Substitutions in a minibinder against TsaE

Target, the tRNA threonylcarbamoyladenosine biosynthesis protein TsaE from Cytophagales: MTSSFTQPLSNSSSHSTQFECKSISELPQVANEIIDLANQLNKRIWILEGDLGAGKTTFTKAVCAALGVEETVSSPTFALINEYEGKYDNQNSKIIYHCDFYRINNPSEVLELGIEEYFEKTEENGNYCFIEWASKIEPFLPEEYLQIDIEVNQTTNSRILIVRSL

Starting binder, 75 residues: LLEDIEAYSNPEARRIFRRYLKELVEKFGDGPENATPEEREEFEELKEIIEQFWELLAERRERRREREEGRGGRQ

Backbone model:
Amino acid sequence: MTSSFTQPLSNSSSHSTQFECKSISELPQVANEIIDLANQLNKRIWILEGDLGAGKTTFTKAVCAALGVEETVSSPTFALINEYEGKYDNQNSKIIYHCDFYRINNPSEVLELGIEEYFEKTEENGNYCFIEWASKIEPFLPEEYLQIDIEVNQTTNSRILIVRSL
Amino acid sequence: LLEDIEAYSNPEARRIFRRYLKELVEKFGDGPENATPEEREEFEELKEIIEQFWELLAERRERRREREEGRGGRQ
């Protein structure tokens, strides 16, 4: 009895924080909670992982809304990087870079983007950078980031968002 | 260089990757179409180095992800 009780606790507490999103209506609250955690950890560059259809772009839209972005947010299929401004109030704003590297075919394309400059600007200015398809730019990834894995429960259509630092 | 690739830290591996990628682009930016046989051999050597460091970093990230999730632990 006591040994089986120990395993679930160690899985939930050591290196990750889990958030359950049971429906799209909970997504704004989940987004705010993850933003708060990321700010506590000082992690401005986020890598979003999950199967196609897991909700990476939908989650990104919710985070952008929580950060005050008023523009329509969409995946940057051909531009690779979209830039948004999140207006906290009349005197404060945040820049949000949304990256989708699905269409990258070779590393020279990434070199031409100068992606390291986007990471530097993000860290220096307190901006945010959200990355989909990060495996497409593996050697260009920063040393530190927030990793968010989105898993789908196919039976309930709920999501588990597993958030890790590094 | 490639004989002990696992000995490099991630920052070192990224630095080496970028150095060789930059060299490949500088020498062969339009591709190796007009390369001499000697230059073609150099292109393939640079490409192999670049690919090996890419794979190293990708495998390290996947192994870390698997250990933290508990997925790949037993077999």
């Amino acid at each position: 009895m006591t040994s089986s009780f120990t395993q679930p606790l160690s899985n939930s507490s050591s290196h990750s924080t889990q958030f359950e999103c049971k429906s799209i209506s909970e997504l704004p609250q989940v987004a705010n909670e993850i933003i708060d955690l990321a700010n506590q950890l000082n992690k401005r560059i986020w890598i979003l992982e999950g199967d196609l259809g897991a909700g990476k772009t939908t989650f990104t839209k919710a985070v952008c809304a929580a950060l005050g972005v008023e523009e329509t947010v969409s995946s940057p299929t051909f531009a690779l990087i979209n830039e948004y401004e999140g207006k906290y109030d009349n005197q404060n704003s945040k820049i949000i870079y949304h990256c989708d590297f699905y269409r990258i075919n070779n590393p020279s394309e990434v070199l031409e983007l100068g992606i390291e400059e986007y990471f530097e600007k993000t860290e220096e200015n307190g901006n945010y950078c959200f990355i989909e398809w990060a495996s497409k730019i593996e050697p260009f990834l920063p040393e530190e980031y927030l990793q968010i894995d989105i898993e789908v429960n196919q039976t309930t259509n709920s999501r588990i968002l597993i958030v890790r630092s590094l | 260089l490639l004989e002990d690739i696992e000995a490099y830290s991630n920052p070192e591996a990224r630095r080496i990757f970028r150095r060789y990628l930059k060299e490949l682009v500088e020498k062969f930016g339009d591709g190796p179409e007009n390369a001499t046989p000697e230059e073609r051999e150099e292109f393939e050597e640079l490409k192999e180095i670049i690919e090996q460091f890419w794979e190293l970093l990708a495998e390290r990230r996947e192994r870390r992800r698997e250990r933290e999730e508990g997925r790949g632990g037993r077999q």

The target site combines nonpolar residues (Pro107, Leu111, Pro139, Phe140, Leu141) with acidic ones (Glu49, Glu116, Glu138, Glu143, Asp149), and two binder helices lie against it. None of these binders has been made or tested; all structures and binding effects are predictions. Each mutant is built on the best design so far and compared with it.

Q: Binder Arg14 touches target Pro139, hydrogen-bonds to the Leu141 backbone and forms a salt bridge with Glu143. Binder Glu69 pairs with target Arg164. Which direction does predicted binding move with R14Q/E69I?

A: Sharply downward. No reliable pose emerges, perhaps because both salt bridges lose a charged partner.

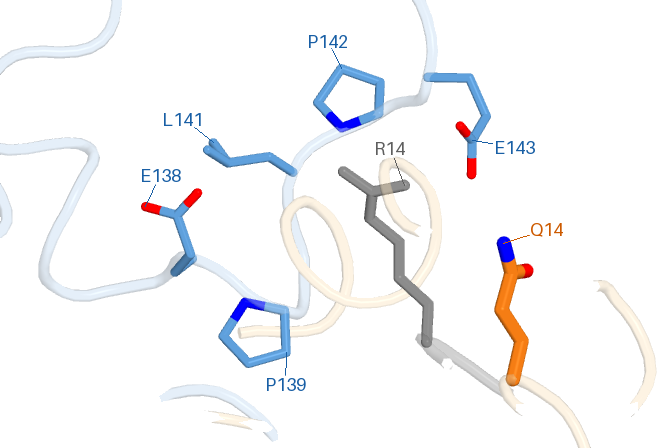
R14Q overlaid on the earlier pose, with the old side chain gray, the new one orange and target residues, including Leu141 and Glu143, blue. Here and below, any dashes link polar atoms that lie close in one sampled model; only those that persist from model to model count as bonds in the text.

Q: Binder Leu21 rests on target Pro107 and Leu111, and binder Ala58 on target Glu138. Does modelled binding get worse or better with L21I/A58Y?

A: Much worse, most likely. The binder's placement becomes uncertain. Isoleucine's branching or tyrosine's rigid ring may fit poorly.

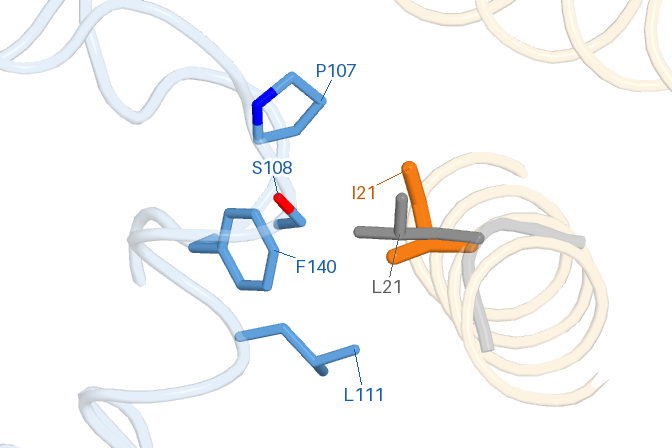
L21I on the earlier pose, near target Pro107 and Leu111.

Q: R14K/R67N changes the arginine that meets target Pro139, Leu141 and Glu143, and another with no lasting contact. Would it make the binder better?

A: Probably, yes. Predicted binding improves, and both substitutions carry forward. Lys14 keeps arginine's interactions, as suits another positive side chain, while Asn67 stays unengaged. The contacts do not explain the gain.

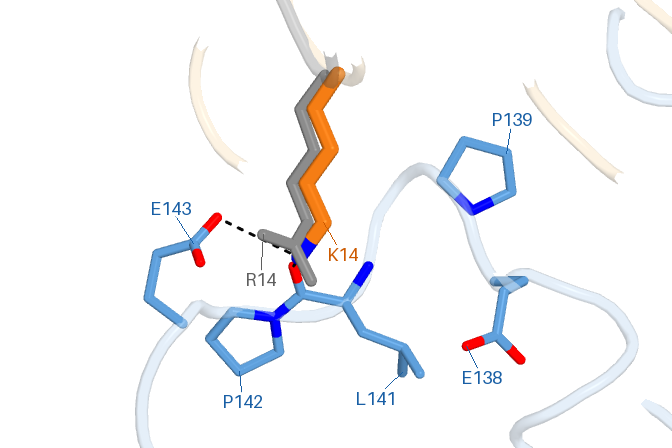
R14K beside target Pro139, Leu141 and Glu143.

Q: Binder Lys14, Arg18 and Glu69 form salt bridges with target Glu143, Glu116 and Arg164, respectively. Which way does computed binding move with K14M/R18K/E69K?

A: Far downward, with no dependable pose. Methionine cannot pair with target Glu143, and Lys69 may repel target Arg164, though neither effect is isolated.

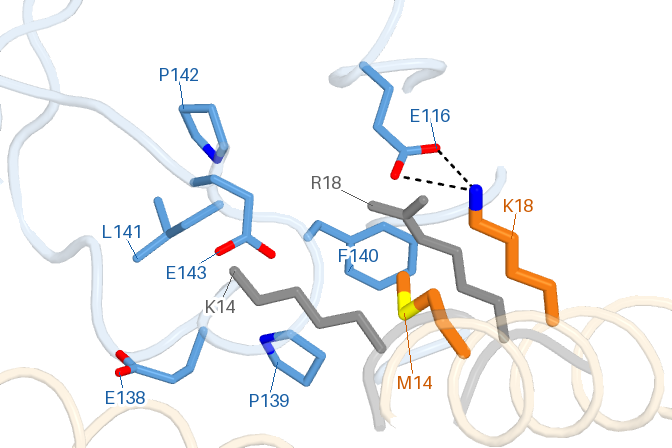
K14M/R18K near target Glu116, Phe140 and Glu143.

Q: On the binder's second helix, Trp54 covers target Pro107, Lys136, Glu138 and Pro139. Ala58 touches target Glu138, and Arg61 pairs with target Glu49 and Glu138. Is binding expected to get worse or better with W54H/A58R/R61N?

A: Much worse. The complex cannot be modelled reliably. One plausible cause is that short, neutral Asn61 cannot replace arginine between the acids.

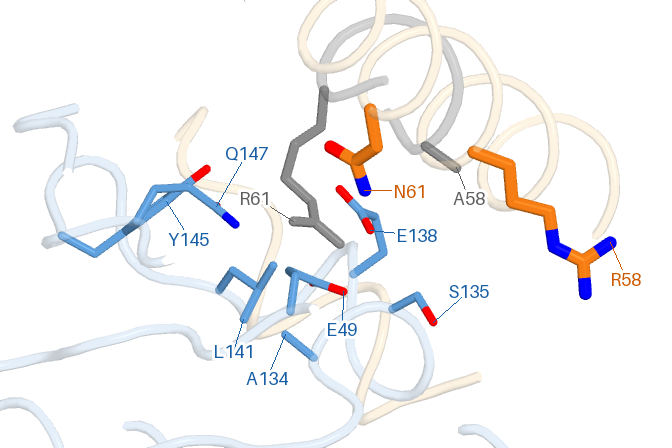
A58R/R61N on the earlier pose, near target Glu49 and Glu138.

Q: Would A58G/R61V, which replaces the same alanine and arginine beside target Glu138, make the binder better?

A: Probably not; the prediction is far worse, with no clear placement. Valine cannot form salt bridges, and both new residues may weaken the helix.

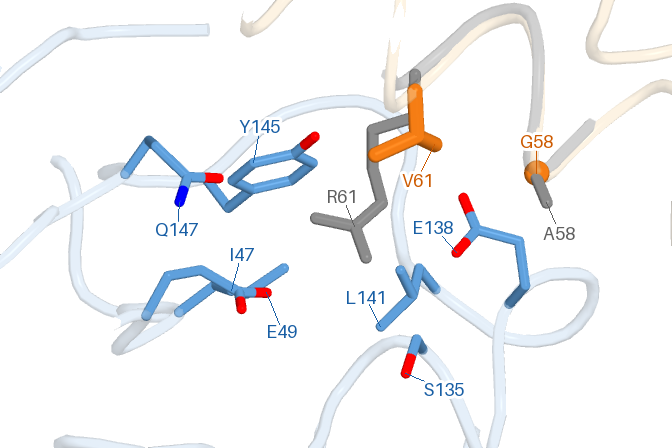
A58G/R61V on the earlier pose, near target Glu49, Glu138 and Leu141.

Q: Binder Arg18 contacts target Glu116 and Phe140, while binder Trp54 covers the patch around target Pro139. Where does predicted binding go with R18K/W54D?

A: Steeply downward. No trustworthy pose remains, so contacts cannot explain the drop or assign it to either substitution.

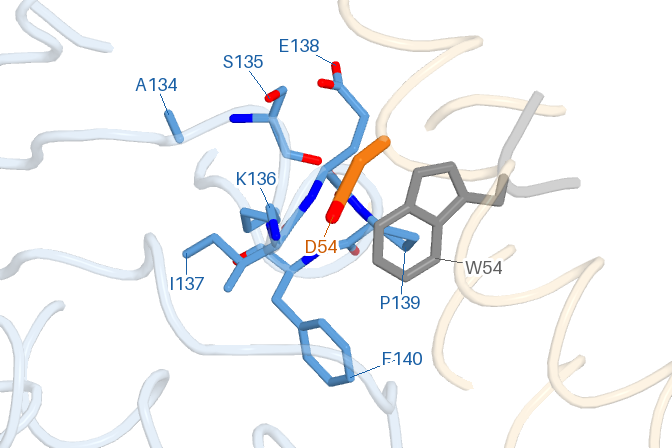
W54D on the earlier pose, near target Lys136, Glu138 and Pro139.

Q: Phe17, on the binder's first helix, lies against target Pro107, Pro139 and Phe140. Does modelled binding get worse or better with F17Y?

A: Better, most likely, and the substitution is kept. Tyr17 holds target Pro139 and Phe140 but leaves Pro107. Its hydroxyl may suit the edge of a nonpolar patch, although no new hydrogen bond appears.

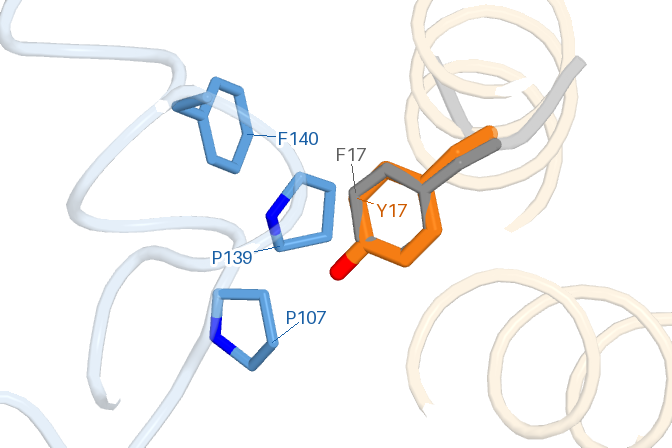
F17Y with target Pro107, Pro139 and Phe140.

Q: Binder Pro11 and Lys14 both meet target Glu143, and binder Ala58 meets target Glu138. Would P11H/K14N/A58N improve the binder?

A: Probably not; predicted binding is much weaker and the pose uncertain. Losing the positive charge at position 14 is again a possible cause.

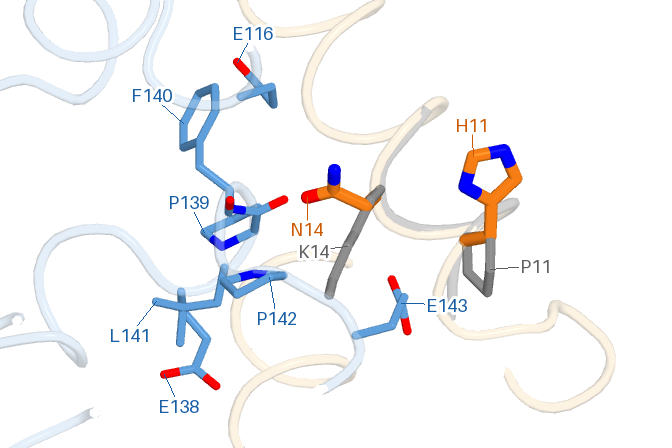
P11H/K14N on the earlier pose, near target Leu141 and Glu143.

Q: Binder Arg18 pairs with target Glu116, and binder Arg61 with target Glu49 and Glu138. Which direction does computed binding take with R18Y/R61A?

A: Downward, by a lot. No convincing complex forms, probably because both helices give up a charge that complements the acidic surface.

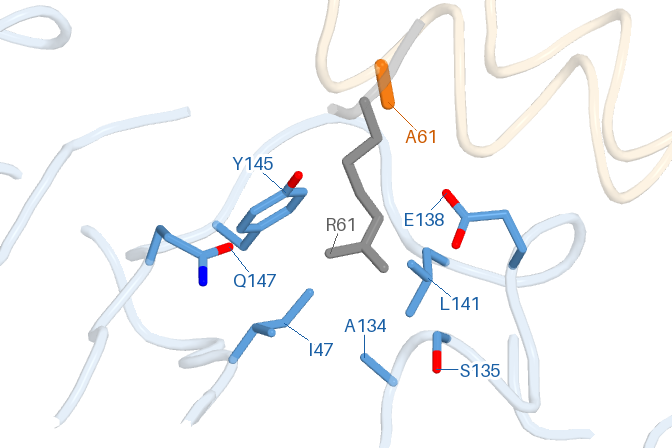
R61A on the earlier pose, near target Glu138 and Leu141.

Q: Binder Leu21 now touches target Pro107, Leu111 and Phe140, while binder Arg61 lies along target Leu141 and pairs with the acids. Is predicted binding worse or better with L21F/R61F?

A: Far worse, with no reliable placement. Phe61 offers bulk without charge, which likely suits the acids poorly, and Phe21 may crowd its patch.

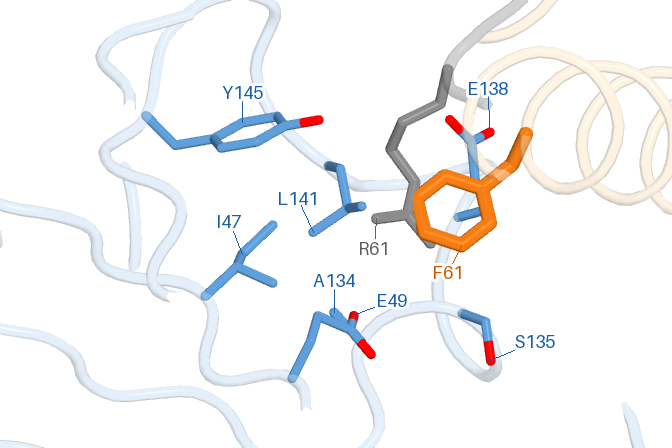
R61F near target Glu49, Glu138 and Leu141.

Q: Binder Arg18 meets target Glu116 and Phe140, and binder Ala58 meets target Glu138. Glu68, in a binder loop, grazes the target around Arg164. Would R18K/A58K/E68G make the binder better?

A: Probably, yes. The prediction improves, and all three carry forward. Lys18 preserves the salt bridge and packing, Lys58 rests on target Glu138, and Gly68 only brushes the target. A more positive binder may suit this acidic site, but no single substitution can be credited.

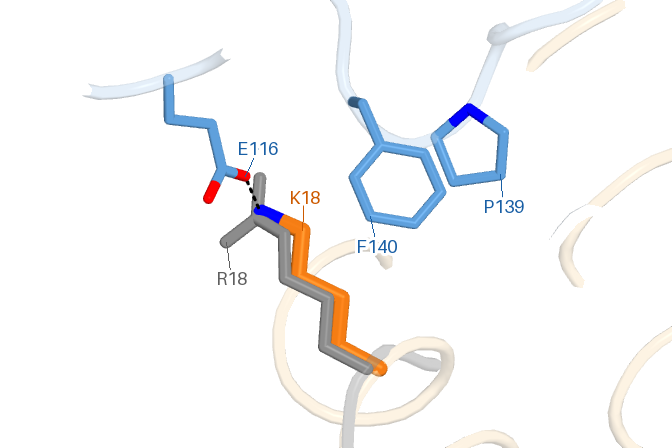
R18K beside target Glu116 and Phe140.

Q: Binder Tyr17 sits on target Pro139 and Phe140, while binder Arg71 has no consistent partner. Which way does modelled binding move with Y17W/R71Y?

A: Sharply downward. Trp17 keeps those contacts and adds target Pro107, while Tyr71 stays free. Binder Lys14 loses packing against target Glu143, so the larger ring may displace the first helix.

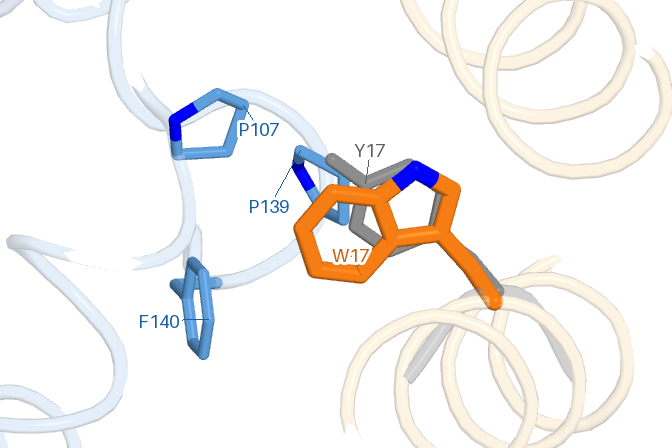
Y17W with target Pro107, Pro139 and Phe140.

Q: Binder Asn10 skims target Glu143, binder Pro11 rests against it, and binder Lys22 touches target Leu111. Does computed binding get worse or better with N10K/P11A/K22H?

A: Much worse, most likely. Lys10 gains a salt bridge to target Glu143, and His22 still touches target Leu111. However, binder positions 11 and 14 both lose packing against that glutamate, which may outweigh the new bridge.

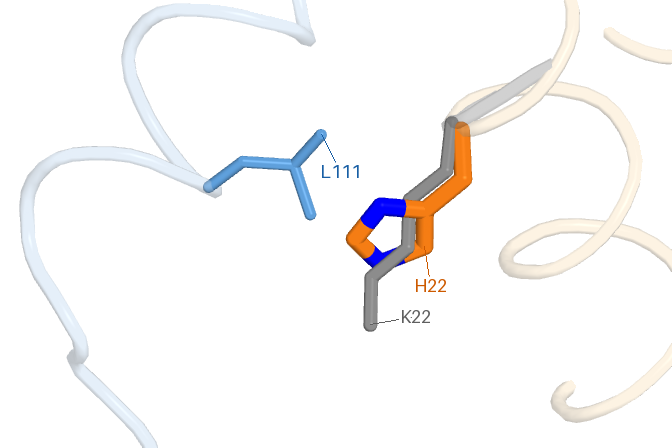
K22H beside target Leu111.

Q: Binder Leu2 makes no lasting contact, and binder Trp54 still covers target Pro107, Lys136, Glu138 and Pro139. Would L2V/W54D make the binder better?

A: Probably, yes. Predicted binding improves, and both are kept. Val2 stays unengaged, Asp54 touches only target Pro139, and binder Lys58 gains contact with target Ser135. W54D fared badly earlier alongside Lys18, which is also present here, so other differences seem to matter. Perhaps Lys58, one helical turn away, now offsets the aspartate's charge.

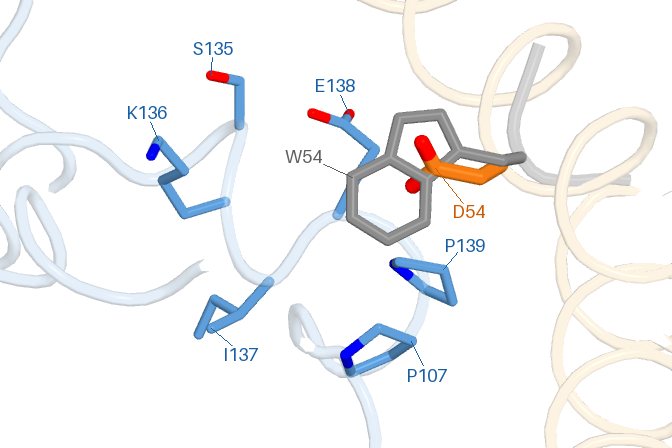
W54D near target Ser135, Glu138 and Pro139.

The best design overall carries L2V/R14K/F17Y/R18K/W54D/A58K/R67N/E68G and is predicted to bind far better than the start.

Final sequence: LVEDIEAYSNPEAKRIYKRYLKELVEKFGDGPENATPEEREEFEELKEIIEQFDELLKERRERRRENGEGRGGRQ

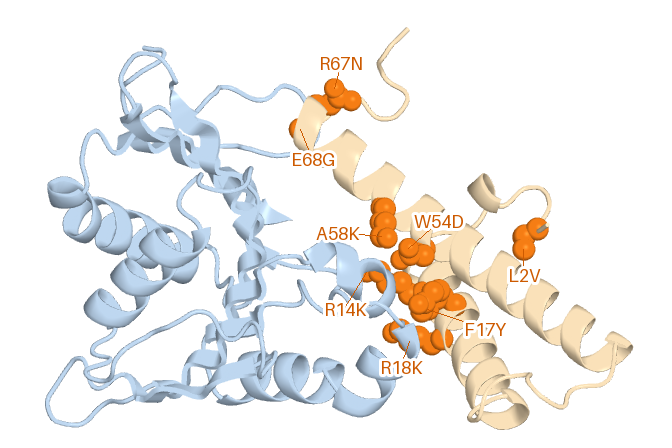
The final complex, with the target pale blue, the binder pale orange and changed side chains as orange spheres.

The predictions favor positive side chains around a nonpolar center. On the binder's first helix, that means lysines at 14 and 18 for target Glu143 and Glu116, tyrosine at 17 for target Pro139 and Phe140, leucine at 21 for target Pro107 and Leu111, and proline at 11 against target Glu143. On the second, it means lysine at 58 beside target Glu138 and arginine at 61 for target Glu49, Glu138 and Gln147. Binder Leu57 and Arg65, never varied, meet target Pro139 and Asp149, respectively. In this setting, position 54 needs no large ring.

The predictions argue against neutral residues at binder positions 14 and 61, tryptophan at 17, and replacing Pro11 or Leu21, although each warning comes from mutants with several substitutions.